Client: This site on a clan AA aspartic protease from a Deltaproteobacteria bacterium poses a mixed chemical problem: an exposed strand edge needs hydrogen-bond partners, while oily side chains lie beside polar, acidic loops.

The target is: MASVPFRSDDGLIRVPVQIWGVGLASSPLSFVVDTGTPRTLVDVEVARRLGFLPERATRQSRVVTAVGAERGYVVTTPRIRALGWDRDEFEIACHLLGATARVDGLLGGDFFEGMVLTINYAAGAVDLSPPPPVAHHG

My starting minibinder, 63 residues long, is: MRRRIILKVEFPGFTVKFYEGETVEEFLERLVRKARESQGKIRSELRKYRRFFRRLFRRLLRR

The two are predicted to dock like this:
Amino acid sequence: MASVPFRSDDGLIRVPVQIWGVGLASSPLSFVVDTGTPRTLVDVEVARRLGFLPERATRQSRVVTAVGAERGYVVTTPRIRALGWDRDEFEIACHLLGATARVDGLLGGDFFEGMVLTINYAAGAVDLSPPPPVAHHG
Amino acid sequence: MRRRIILKVEFPGFTVKFYEGETVEEFLERLVRKARESQGKIRSELRKYRRFFRRLFRRLLRR
């Protein structure tokens, strides 16, 4: 479990992410934490640099935007690492995110599954930890 | 009822939890309520935080 600092005045929570590609491991990438998306997205140009080409896709991917459907593709990375946590054989959706976003991807709900994400504005840090045990009455 | 916590947001003086199965609006209403009950500094920034979390939860699908 690792606590990652962020700038509270930025409007976005950016964290470093490392992705293992086809024959390549990334240097740290910059992802935005996006609890509102179920699937982790990687910018298509980043994916191409890692060897994740559309020809190797397991399936097609679509996201709906204000201007229409945007098409992309899904690949499986051997490993993705963020917030001190690894996910092996993890699906990522490769989409064009646009130059103005100035991020390499969006870290989505699938990465956080089964965990508790903490955004600490008091300390200026974000972390990911296992949930506490749930107690039942009776 | 005890639901799984999927997000915690910590501010000076209070914490707001987001539970599995809850809507963004339910989370935001609780944030506003707790902020109004707390020290005035966070209360003056409520518009900023409401905008931030609405954008965070909408980002991918609504460019």

Consultant: All structures and outcomes here are computed, and none has been checked by experiment. The binder's first strand pairs with the target's backbone from Leu117 to Ala122, while its second helix meets target Gly11, Ile13, Thr35 and Tyr121.

Client: The first candidate binder has lysine in place of Arg2 and glutamate in place of Lys8. Arg2 grazes target Val134; Lys8, in the paired strand, rests on target Val116 and Thr118. What does this do to the complex's predicted strength?

Consultant: Weakens it, and no reliable placement emerges. Reversing the charge at position 8 may be responsible, but neither change is isolated.

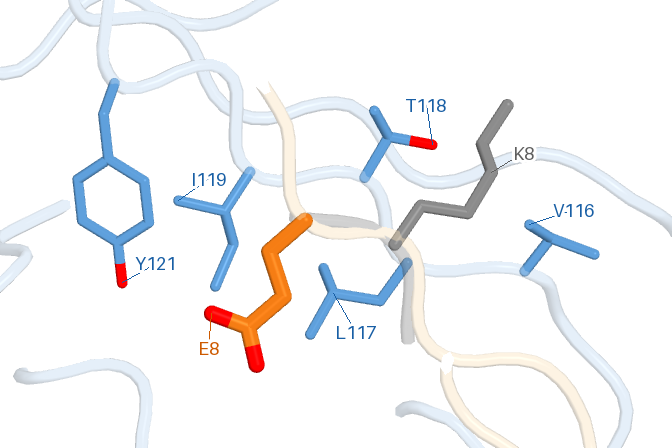
Glutamate (orange) in place of Lys8 (gray), with target residues including Val116 and Thr118 in blue. These views use one predicted model apiece and draw its polar contacts as dashes; some don't hold up in repeat predictions, and the text doesn't count them.

Client: I'm tempted to drop tyrosine in place of Leu7 with isoleucine in place of Phe52. Leu7 touches target Leu117 and Ile119; Phe52 meets target Gly11 and Ile13. Would I miss a predicted improvement?

Consultant: No, drop it; modelled binding declines sharply, with no dependable pose. Tyrosine may be too bulky and polar for that aliphatic patch.

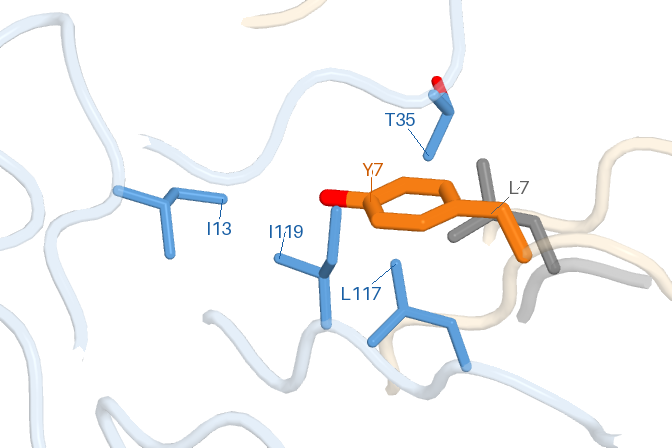
Tyrosine in place of Leu7, overlaid on the earlier pose near target Leu117 and Ile119.

Client: Does histidine in place of both Arg2 and Ile6 weaken or strengthen predicted binding? Arg2 brushes target Val134, and Ile6 pairs with target Leu117's backbone.

Consultant: Weakens it greatly, leaving the placement uncertain. Histidine may support the strand less well than beta-branched isoleucine.

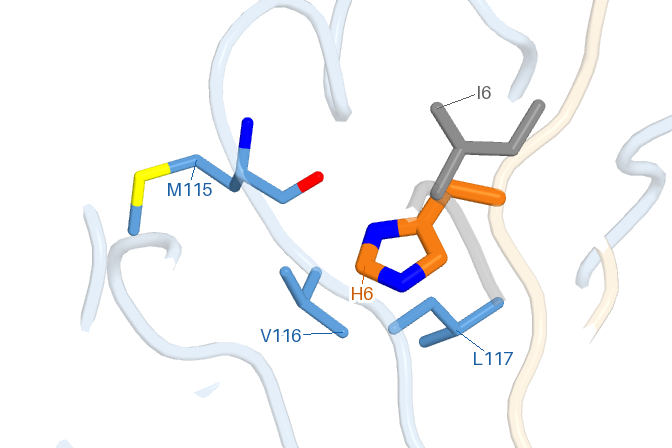
Histidine in place of Ile6, overlaid on the earlier pose near target Met115 to Leu117.

Client: Take arginine in place of Lys8 and isoleucine in place of Glu10. The originals lie across target Val116, Thr118 and Asn120, with Glu10 hydrogen-bonding to the last. Is predicted binding worse?

Consultant: No, far better, so both carry forward. Arg8 hydrogen-bonds to target Thr118, Ile10 keeps the packing without the Asn120 bond, and binder Arg59 gains a salt bridge to target Asp34. Isoleucine may steady the strand, though the credit cannot be divided.

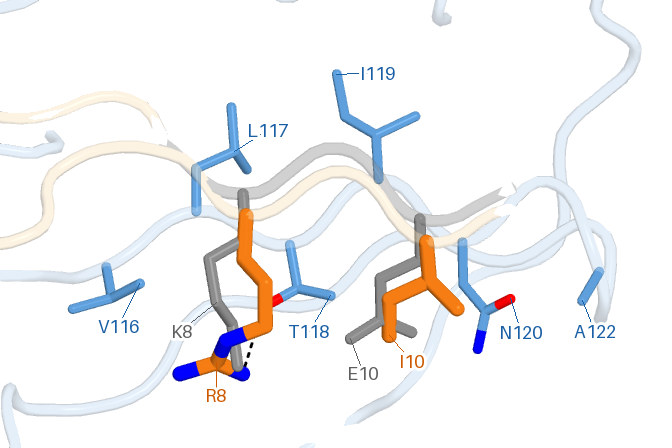
Arginine and isoleucine in place of Lys8 and Glu10, beside target Thr118 and Asn120.

Client: What do glutamate in place of Arg8 and isoleucine in place of Val9 do to expected affinity? Arg8 contacts target Val116 and Thr118; Val9 touches target Tyr121.

Consultant: Weaken it in the model. Ile9 adds contact with target Ile119, but Glu8 loses Val116 and the Thr118 hydrogen bond, suggesting that glutamate suits this position poorly.

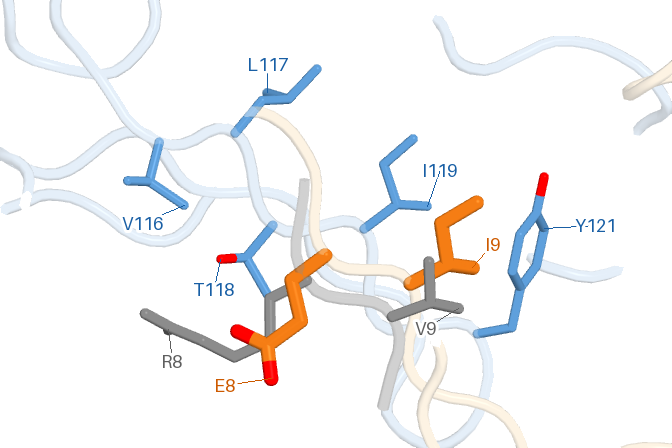
Glutamate and isoleucine in place of Arg8 and Val9, near target Thr118 and Tyr121.

Client: Would I miss anything by dropping glutamate in place of Pro12 with glutamine in place of Leu61? Pro12 sits against target Ala122; Leu61, in the tail, has no lasting partner.

Consultant: No, predicted binding falls steeply, with no clear pose. Proline's rigidity may shape the loop leaving the strand.

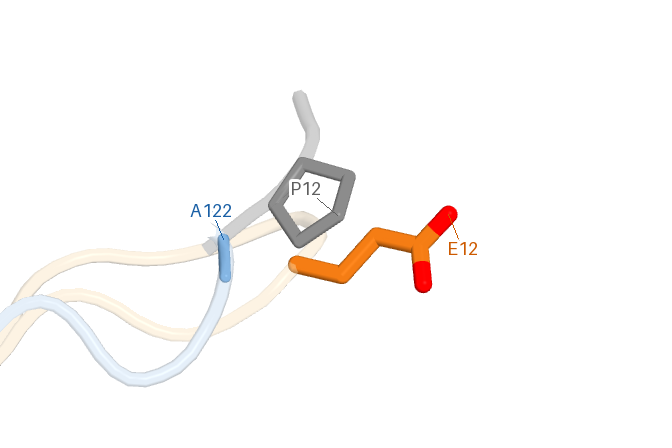
Glutamate in place of Pro12, beside target Ala122.

Client: Do tyrosine in place of Leu7 and methionine in place of Arg8 weaken or strengthen modelled binding? Leu7 touches target Leu117 and Ile119; Arg8 meets target Val116 and Thr118.

Consultant: They weaken it severely, and the contacts become uncertain. Tyrosine crowding is again plausible, though methionine also lacks arginine's hydrogen-bonding tip.

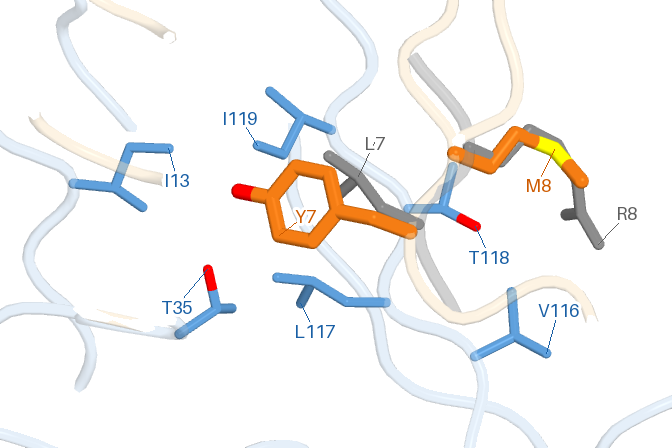
Tyrosine and methionine in place of Leu7 and Arg8, overlaid on the earlier pose near target Val116 to Ile119.

Client: Consider tyrosine in place of Ile6, which pairs with target Leu117, and glutamate in place of Phe57, which skims target Thr35 and Gly36. Is this worse than the best design so far?

Consultant: Yes, predicted binding is far worse, without a trustworthy pose. Those modest contacts don't explain it; the binder's own fold may suffer.

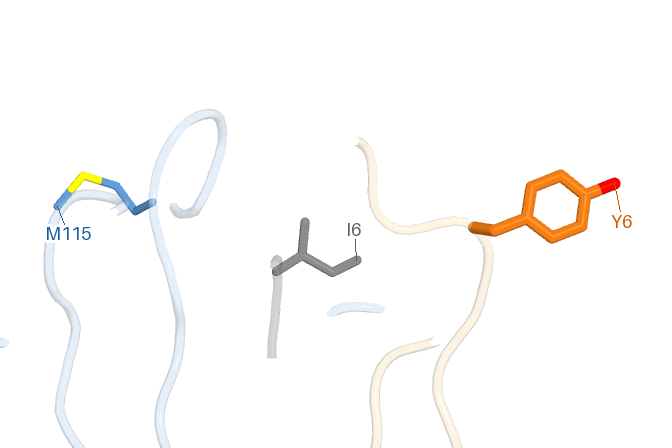
Tyrosine in place of Ile6, overlaid on the earlier pose near target Met115.

Client: What do valine in place of Ile5 and methionine in place of Ile6 do to predicted strength? Ile5 brushes target Met115 and Val116; Ile6 pairs with target Leu117.

Consultant: Nothing notable, so neither is kept. Those contacts persist, though binder Arg8 leaves target Val116. Position 6 bonds through its backbone, which probably allows some latitude.

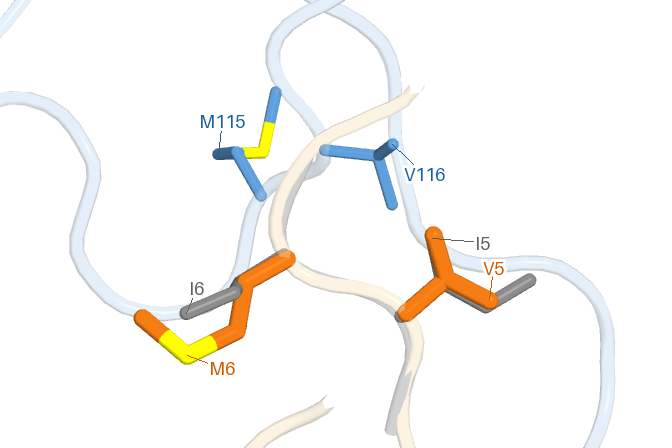
Valine and methionine in place of Ile5 and Ile6, near target Met115 and Val116.

Client: I'm tempted to drop valine in place of Leu7 with glutamine in place of Arg63. Leu7 lies on target Leu117 and Ile119; terminal Arg63 has no stable contact. Would I miss an improvement?

Consultant: Yes, keep both; predicted binding is better. Val7 holds the same partners, and Gln63 reaches target Val64. Valine's preference for strands could help, as could the tail contact.

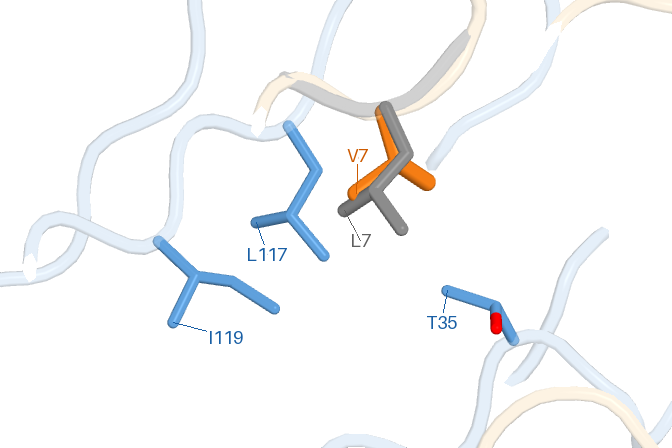
Valine in place of Leu7, near target Thr35, Leu117 and Ile119.

Client: Leu61 now touches target Leu106, and Gln63 target Val64. Do phenylalanine in place of Leu61 and arginine in place of Gln63 weaken or strengthen modelled binding?

Consultant: Neither; it's steady, and they aren't adopted. Phe61 only grazes Val64 and Arg63 has no regular partner, hinting that the previous gain owes more to Val7.

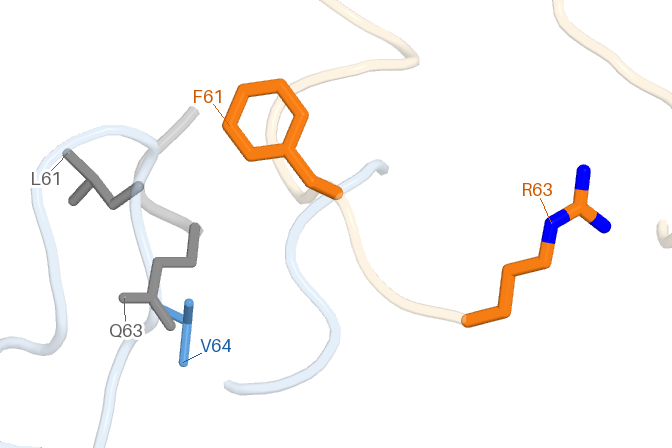
Phenylalanine and arginine in place of Leu61 and Gln63 near target Val64, with the old binder overlaid on the new pose.

Client: Is valine in place of Leu56 with phenylalanine in place of Leu60 worse? Helical Leu56 touches target Val33 and bonds through its backbone to target Thr35 and Gly36; Leu60 skims target Thr37.

Consultant: Yes, predicted binding is worse. Val56 merely brushes target Asp34, while Phe60 still skims Thr37. Shorter and less suited to helices, valine probably seats poorly here.

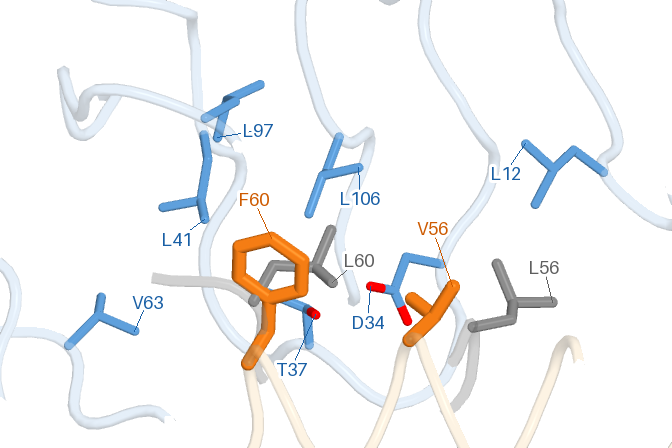
Valine and phenylalanine in place of Leu56 and Leu60 near target Asp34 and Thr37, with the old binder overlaid on the new pose.

Client: What do leucine in place of Phe11 and tryptophan in place of Phe57 do to computed affinity? Phe11 rests on target Tyr121; Phe57 grazes target Thr35 and Gly36.

Consultant: Weaken it greatly. Leu11 still meets Tyr121, but Trp57 finds no steady partner. The binder shifts, gaining contacts with target Pro131 and Val134 while its Val7, Phe52 and Phe53 lose packing. Altered bulk may disturb how strand and helix fit together.

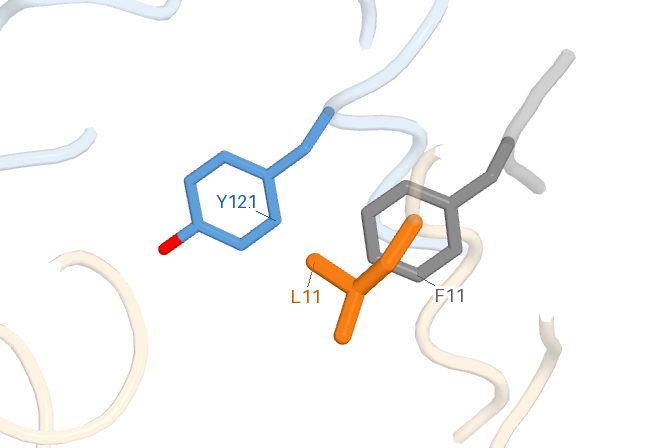
Leucine in place of Phe11, beside target Tyr121.

Client: Would I miss anything by dropping phenylalanine in place of Leu31 with glycine in place of Arg58? Leu31, in the first helix, has no lasting target contact; Arg58 brushes target Asp34 and Gly36.

Consultant: Yes, keep both; predicted binding improves. Gly58 bonds backbone to backbone with Gly36, while Phe31 stays off the target. Binder Arg55 engages target Asp10 and Leu12, and binder Phe52 trades target Ile13 for Asp10. Glycine may ease the turn after the helix, though Phe31 could contribute internally.

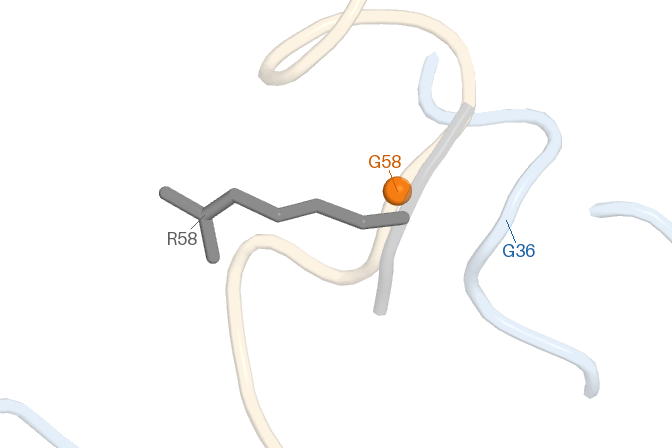
Glycine in place of Arg58, beside target Gly36.

Client: Do proline in place of Ile5 and phenylalanine in place of Arg59 weaken or strengthen expected binding? Ile5 skims target Met115 and Val116; Arg59 bonds to target Gly36 and touches target Pro38.

Consultant: Neither, so the best design so far stands. Pro5 grazes Val116, Phe59 meets target Thr37 and Val63, and binder Leu61 gains target Ala66 and Thr100. Losing the binder's Gly58 bond and Leu60 packing may offset those gains.

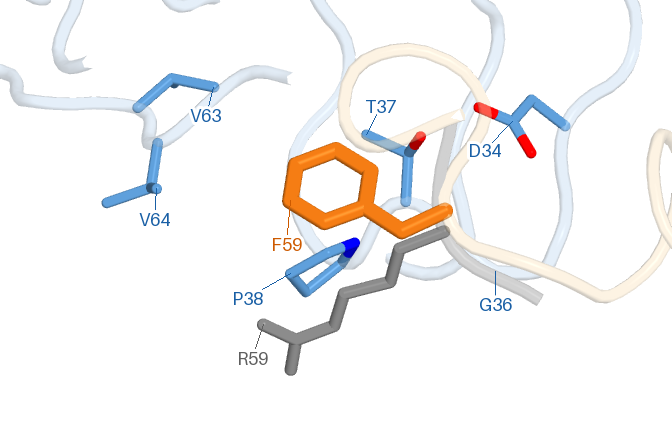
Phenylalanine in place of Arg59, near target Thr37, Pro38 and Val63.

Client: Is tyrosine in place of Phe53 with methionine in place of Leu56 worse? Phe53 touches target Tyr121; Leu56 nestles among target Ile13, Val33 and Ile119.

Consultant: Yes, modelled binding is much worse. The binder shifts, its Val7 loses its packing, and Tyr53 scarcely reaches Tyr121. Met56 contacts target Thr35 and Ile119 but loses Ile13 and Val33. This face seems to demand a close hydrophobic fit.

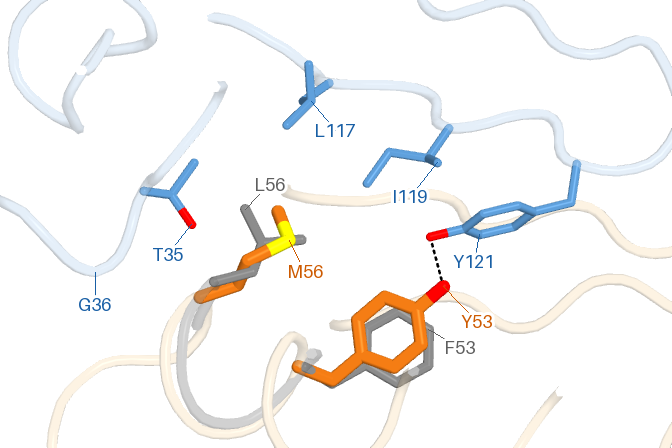
Tyrosine and methionine in place of Phe53 and Leu56 near target Thr35, Ile119 and Tyr121, with the old binder overlaid on the new pose.

Client: What do methionine in place of Ile6 and lysine in place of Val7 do to predicted strength? Ile6 pairs with target Leu117; Val7 covers it and target Ile119.

Consultant: Weaken it drastically, leaving no convincing pose. Since Met6 is tolerated alongside Val5, the likelier cause is lysine's charge against an oily patch.

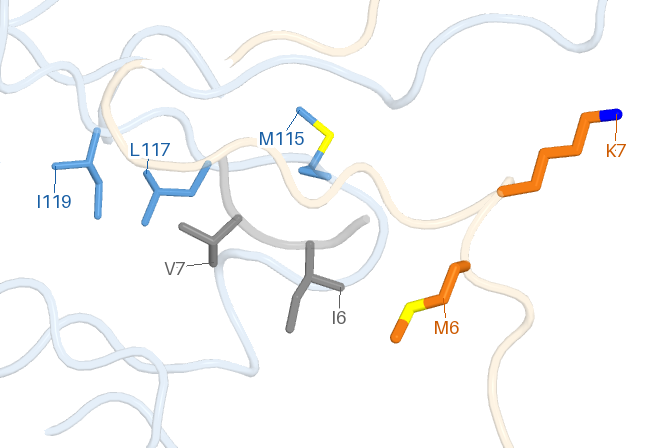
Methionine and lysine in place of Ile6 and Val7, overlaid on the earlier pose near target Leu117 and Ile119.

Client: Which design comes out best overall?

Consultant: The one carrying Val7, Arg8, Ile10, Phe31, Gly58 and Gln63. Its interface is modelled with confidence, and it is predicted to bind far better than the start: MRRRIIVRVIFPGFTVKFYEGETVEEFLERFVRKARESQGKIRSELRKYRRFFRRLFGRLLRQ

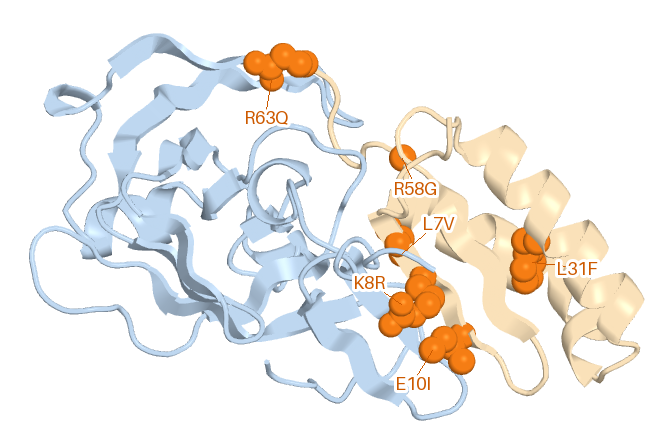
The final complex, with target in pale blue, binder in pale orange and changed side chains as orange spheres.

Client: What does this target want from a binder?

Consultant: The predictions favor backbone pairing through binder positions 6, 8 and 10, with a compact aliphatic residue at 7, and arginine at 8 together with isoleucine at 10. They favor keeping binder Tyr49, Phe11 and Phe53 around target Tyr121, and leucine at 56 against target Ile13, Val33 and Ile119. Glycine suits the helix exit at 58, while positions 59, 61 and 63 allow some variety.

Because the changes come in pairs, individual blame is inferred, but the predictions argue against tyrosine or lysine at 7, glutamate at 8, histidine or tyrosine at 6, and replacing binder Pro12, Leu56 or Phe57.